The target is a bacterial dUTP diphosphatase, an enzyme that hydrolyzes dUTP and so helps keep uracil out of DNA. The site lies mainly on its β-strands and adjoining loops, and the binder is a 94-residue miniprotein. All structures and binding effects described here are computed predictions, not experimental findings.

Target sequence: MQKNDEILYIKRINKFKLPLPAYHKGNGLDLRTSQNITLKPGKKVLVPTGFSIALPKDSIGLIKDRSSLAKKSLHVLAGVIDEDYRGEIGILLINLGKETFHAEKGSRIAQLLILPTKKVKVVEKKKLSLTSRGKNGWGSSGLS

Starting binder: MTAEERAREAGREAAREAVRELNEAGEATASASDAEIEVFRLGNTVLAVVDFVGRRPDGSWLRVNIVLRQNRDPDDDRPPTLVNRSRFPEPADR

The site combines nonpolar target residues, including Leu46, Pro48, Leu77 and Leu92, with the charged Lys44, Asp82 and Glu88. The binder meets them with a four-stranded sheet. Each mutant is compared with the baseline, the best design up to that point.

With Arg41Lys in place, the binder is predicted to match the baseline. Position 41 lies in the binder's first strand, where arginine only grazes target Leu46, and lysine does the same. The exchange keeps both the positive charge and the marginal contact, which probably explains the neutral result. Arg41 stays.

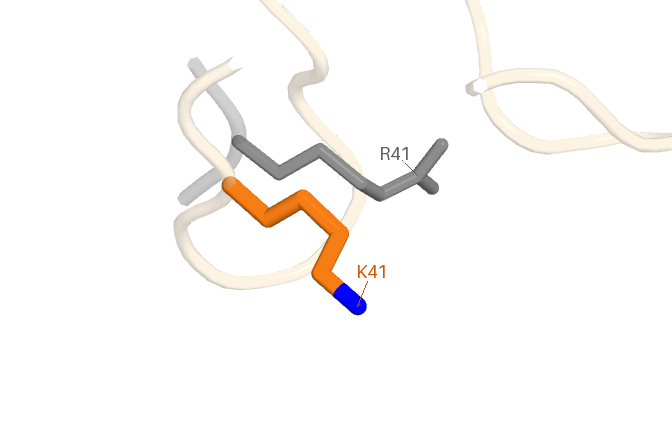
Arg41Lys, with no target residue near enough to draw; close-ups show the old side chain in gray, the new one in orange and target residues in blue. These views use one predicted model apiece and draw its polar contacts as dashes; a bond that most other predictions lack is treated as absent in the text.

If Gln70Pro is introduced, the baseline is expected to be outperformed. Neither residue makes lasting contact with the target from this binder loop. Elsewhere, binder Glu38 stops packing against target Lys44, and binder Arg63 against target Leu96, so the contacts do not explain the gain. Proline restricts the backbone and may steady the loop that follows the third strand. The Gln70Pro mutant becomes the baseline.

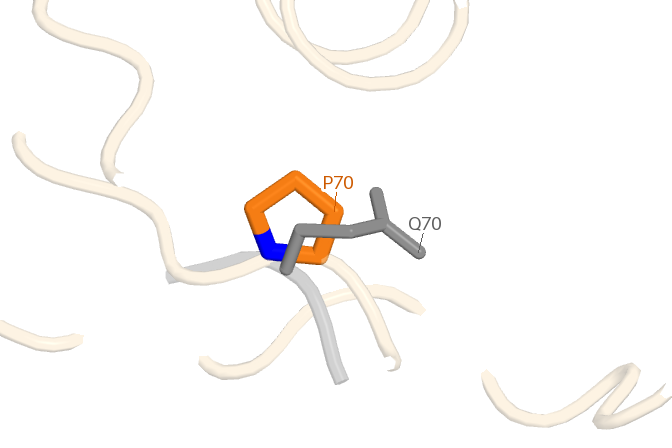
Gln70Pro, with no target residue within drawing range.

Assessed with Asn84His, the binder underperforms the baseline in the prediction. Asn84, in the fourth strand, packs against target Leu77 and hydrogen-bonds to its backbone. Histidine keeps both interactions, and packing even appears between binder Asp51 and target Lys44 and between binder Val67 and target Leu77. The contacts give no clear cause, although a ring may fit beside the target backbone less comfortably than a small amide. Asn84 is retained.

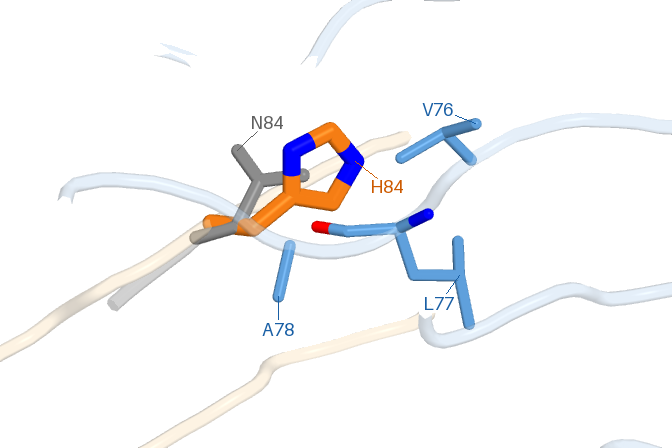
Asn84His beside target Val76, Leu77 and Ala78.

Against the baseline, Leu42Glu is predicted to give a far poorer binder. From the first strand, Leu42 rests against target Leu46, Pro48 and Glu88. With glutamate, no reliable bound arrangement emerges, so new contacts cannot be described. A carboxylate would plausibly be costly here, since it would shed water against nonpolar side chains while approaching an acidic one. The mutation is discarded.

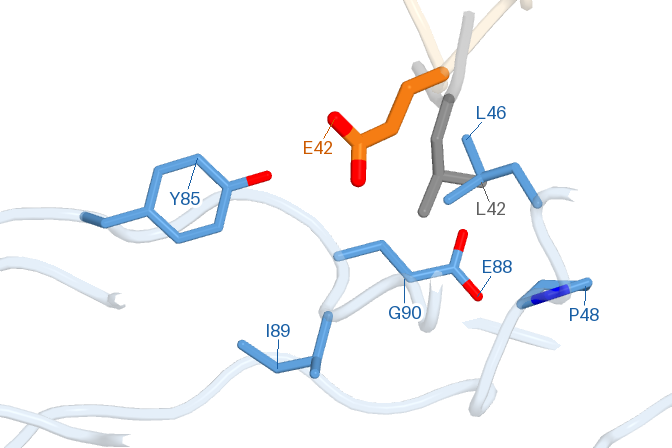
Leu42Glu among target Leu46, Pro48, Tyr85 and Glu88.

When Glu21Asp is applied, predicted binding remains essentially unchanged. The residue belongs to the binder's helix and has no persistent target contact in either form. Shortening an acidic side chain outside the interface appears to matter little, and the baseline keeps Glu21.

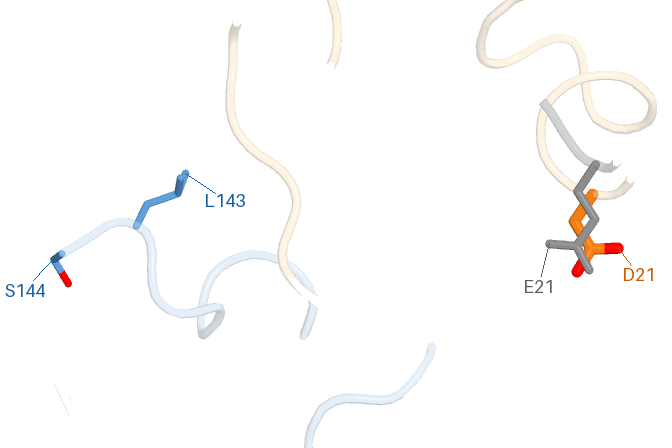
Glu21Asp with target Leu143 and Ser144.

With Asn65Tyr, the modelled binder performs about as well as the baseline. Asn65, in the third strand, packs against target Leu77. The larger tyrosine keeps this contact and also reaches target Lys44 and Ile94, but binder Phe88 loses its own contact with Leu77. The added surface may be offset by the cost of accommodating the ring. Tyrosine is not adopted.

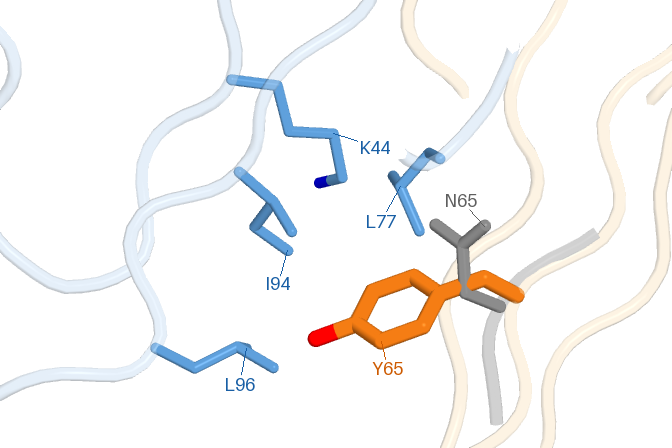
Asn65Tyr with target Lys44, Leu77, Ile94 and Leu96.

If Arg87Lys is made, the baseline is expected to be matched. Although position 87 lies in the fourth strand next to binder Phe88, neither basic residue engages the target consistently. Neighboring side chains in a strand point to opposite faces of the sheet, so a position can adjoin an interface residue and contribute little itself. Arg87 remains.

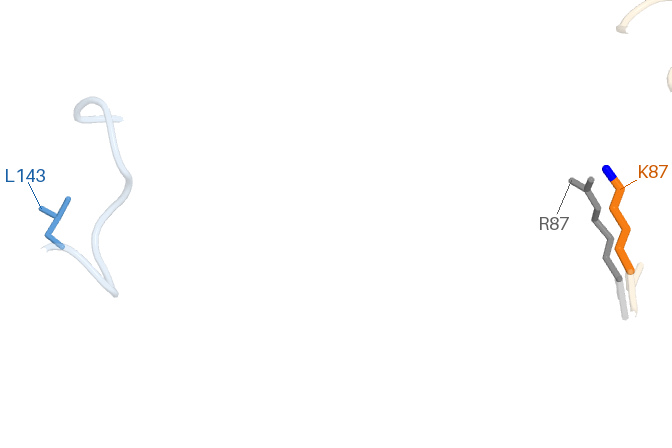
Arg87Lys with target Leu143.

The Leu42Arg mutant is predicted to fall far short of the baseline. Leucine's packing against target Leu46, Pro48 and Glu88 again gives way to a complex that cannot be modelled with confidence. Arginine could in principle pair with Glu88, yet it fares badly, as glutamate does. Since both charges are poorly tolerated, the likelier requirement is a nonpolar side chain that fits against Leu46 and Pro48. Leu42 is kept.

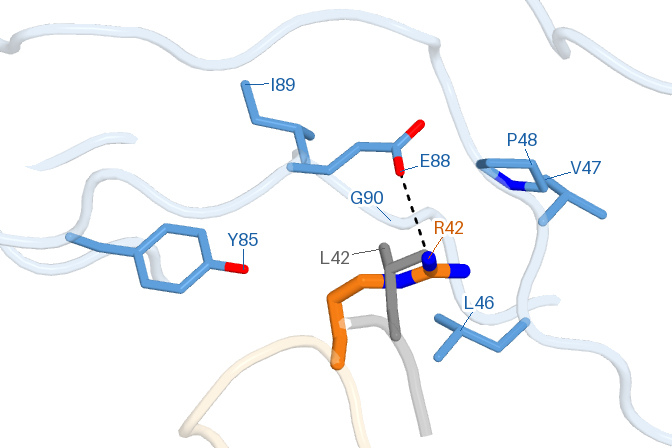
Leu42Arg among target Leu46, Pro48, Tyr85 and Glu88.

Relative to the baseline, Val49Glu leaves a much poorer predicted binder. Val49, in the second strand, packs against target Lys44, and the mutant has no dependable placement on the target. A nearby lysine might seem to invite an acid, but much of its side chain is hydrocarbon, and binder Glu38 and Asp51 already pair with its charge in the starting design. Glutamate may crowd these acids and bury a charge where valine supplies nonpolar surface. The baseline is unchanged.

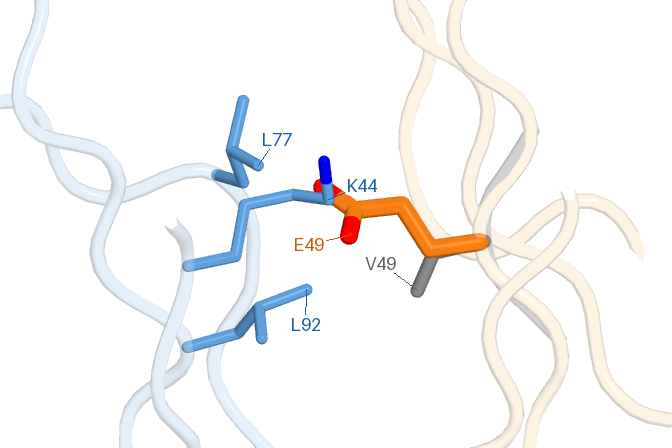
Val49Glu laid onto the earlier design's pose, with target Lys44, Leu77 and Leu92.

When Glu38Lys is applied, binding is expected to weaken sharply. Glu38, in the first strand, forms a salt bridge with target Lys44. The reversal removes this pair and places the new lysine near another positive residue, target Lys43. Binder Glu36 picks up a salt bridge to Lys44, but evidently does not compensate. This basic stretch of the target appears to favor an acid at position 38, and glutamate stays.

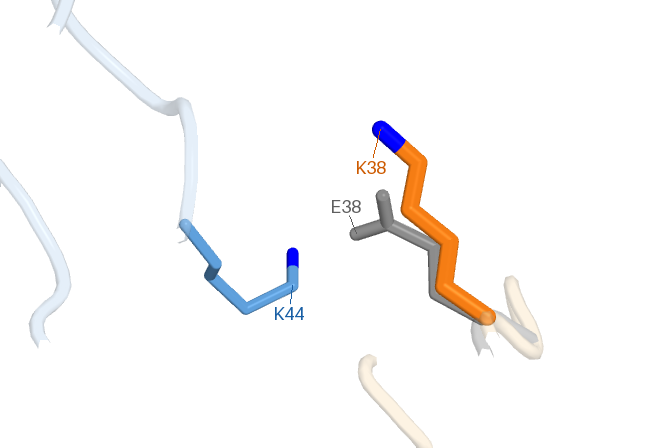
Glu38Lys beside target Lys44.

With Arg69Ala in place, the binder is predicted to perform far below the baseline. Arg69, in the third strand, forms a salt bridge with target Asp82 in the starting design, though it only brushes that residue in the baseline model. Alanine makes no lasting contact, and binder Thr45 also loses its packing against target Val80. The penalty is larger than so light a contact would suggest. Attraction to Asp82 at a distance, or support for nearby packing, may account for it. Arg69 is retained.

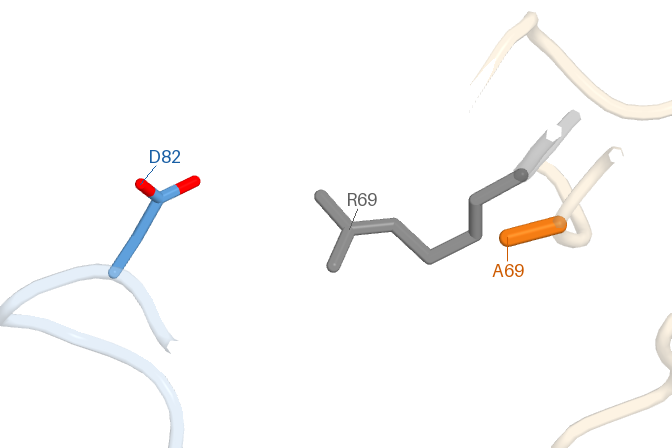
Arg69Ala with target Asp82.

If Arg85Leu is introduced, the mutant is expected to be on a par with the baseline. Neither side chain at this fourth-strand position holds a contact with the target. A salt bridge appears between binder Arg72 and target Asp82, without a discernible net benefit. Unlike Arg69, this arginine seems dispensable, but the mutation offers no advantage and is not carried forward.

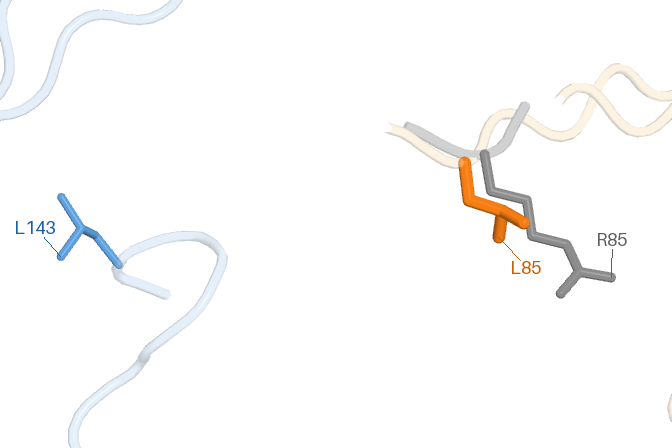
Arg85Leu with target Leu143.

Assessed with Val83His, the modelled binder greatly underperforms the baseline. Val83, in the fourth strand, lightly touches target Ala78 and Gly79. Histidine packs more fully against Ala78, but neighboring binder Asn84 loses both its packing and its backbone hydrogen bond to target Leu77. The contact between binder Thr45 and target Val80 also disappears. The larger ring probably holds the strand away from the target, gaining one contact at the expense of more useful ones. Val83 stays.

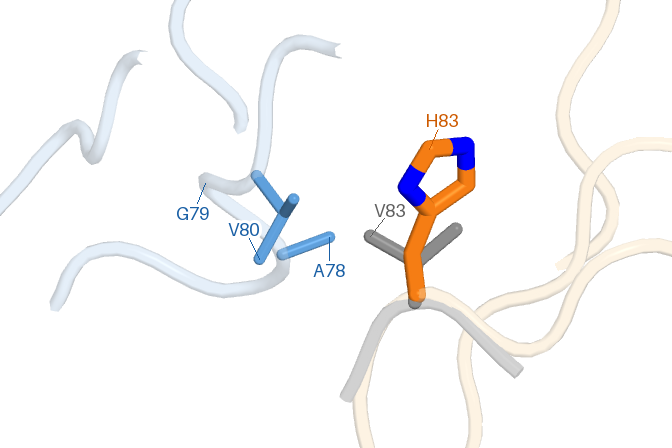
Val83His against target Ala78, Gly79 and Val80.

Against the baseline, Asn65Gln is predicted to give a poorer binder. Glutamine packs against target Leu77 as asparagine does. However, binder Phe88 loses contact with target His75 and Leu77, and binder Thr45 with target Val80. The longer polar side chain may disturb the surrounding fit without providing the extra nonpolar surface that tyrosine offers. The mutation is dropped.

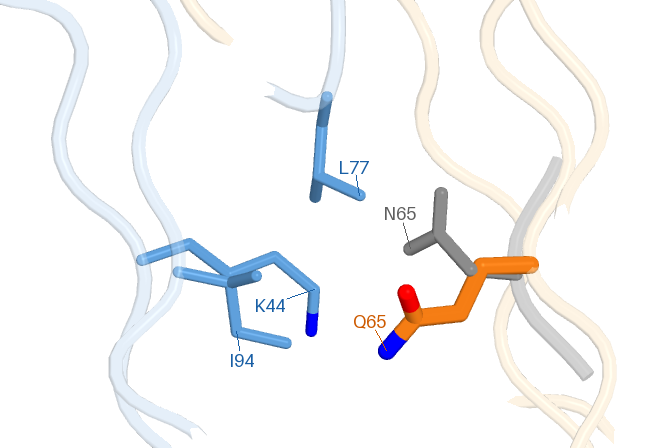
Asn65Gln with target Lys44, Leu77 and Ile94.

When Asn65Val is applied, binding is expected to strengthen. Valine retains the contact with target Leu77, and binder Asp51 gains packing against target Lys44. That added contact also appears with Asn84His, so it is unlikely to explain the improvement alone. More plausibly, a compact, nonpolar side chain suits the leucine better than an amide does, without the bulk of tyrosine. Its β-branching also favors strand geometry. Asn65Val joins Gln70Pro in the baseline.

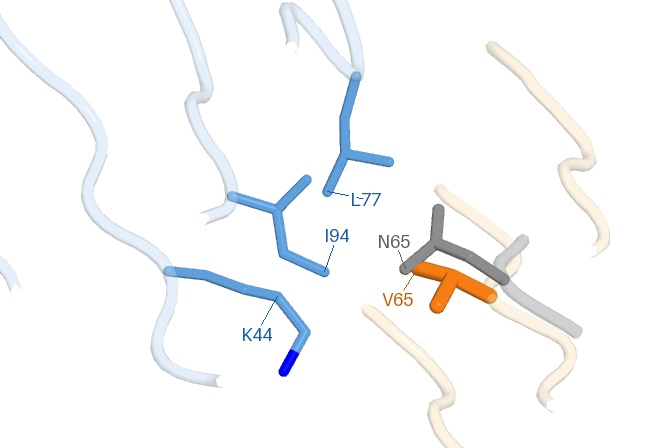
Asn65Val with target Lys44, Leu77 and Ile94.

With Leu42Glu placed in this updated baseline, the binder is predicted to perform far worse. This time the mutant's contacts can be described: glutamate still packs against target Leu46 but loses leucine's contacts with Pro48 and Glu88. This is consistent with a carboxylate avoiding both a nonpolar ring and a like charge. Valine at position 65 does not rescue the mutation, and Leu42 remains.

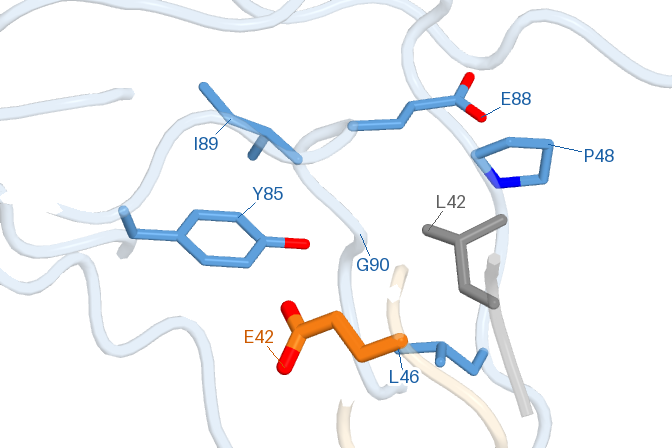
Leu42Glu in the updated baseline, with target Leu46, Pro48, Tyr85 and Glu88.

The best design overall is Asn65Val/Gln70Pro. It is predicted to bind far better than the starting design, and its interface is modelled with confidence.

Final binder: MTAEERAREAGREAAREAVRELNEAGEATASASDAEIEVFRLGNTVLAVVDFVGRRPDGSWLRVVIVLRPNRDPDDDRPPTLVNRSRFPEPADR

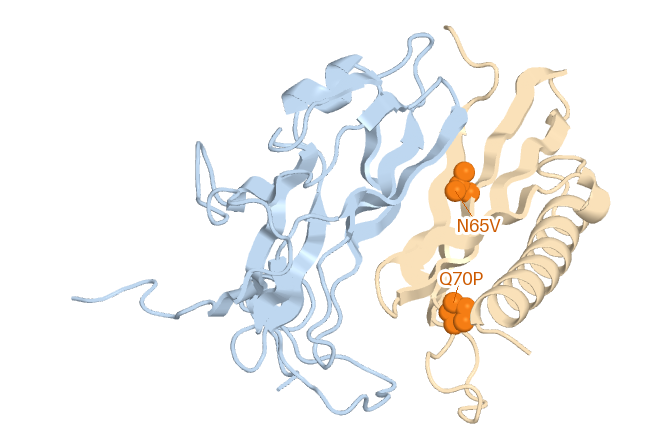
The final complex, with the target in pale blue, the binder in pale orange and the side chains that differ from the start as orange spheres.

For this target, the predictions favor a sheet with a closely fitted nonpolar center. Binder Leu42 covers target Leu46 and Pro48, Val49 lies against target Lys44, and compact Val65 meets target Leu77. Binder Phe40, Thr45, Leu47, Val67 and Phe88 extend the packing over target Leu46, Leu77, Val80, Leu92 and Leu96, although these binder positions are not tested individually.

Around that center, the models favor complementary charges: binder Glu38 and Asp51 toward target Lys44, and binder Arg69 and Arg72 toward target Asp82. Of these, Glu38 and Arg69 have direct support from mutants. Small residues suit binder positions 83 and 84, where valine appears to leave room for asparagine to hydrogen-bond to the backbone of target Leu77. Proline is favored at loop position 70, while the exchanges tried at 21, 41, 85 and 87 make little difference.

The changes predicted to harm binding are either charge at binder position 42, an acid at 49, charge reversal at 38, truncation of Arg69, histidine at 83 or 84, and a longer amide at 65. Added contacts alone are a poor guide, and the predictions favor side chains that fit while preserving the interactions of their neighbors.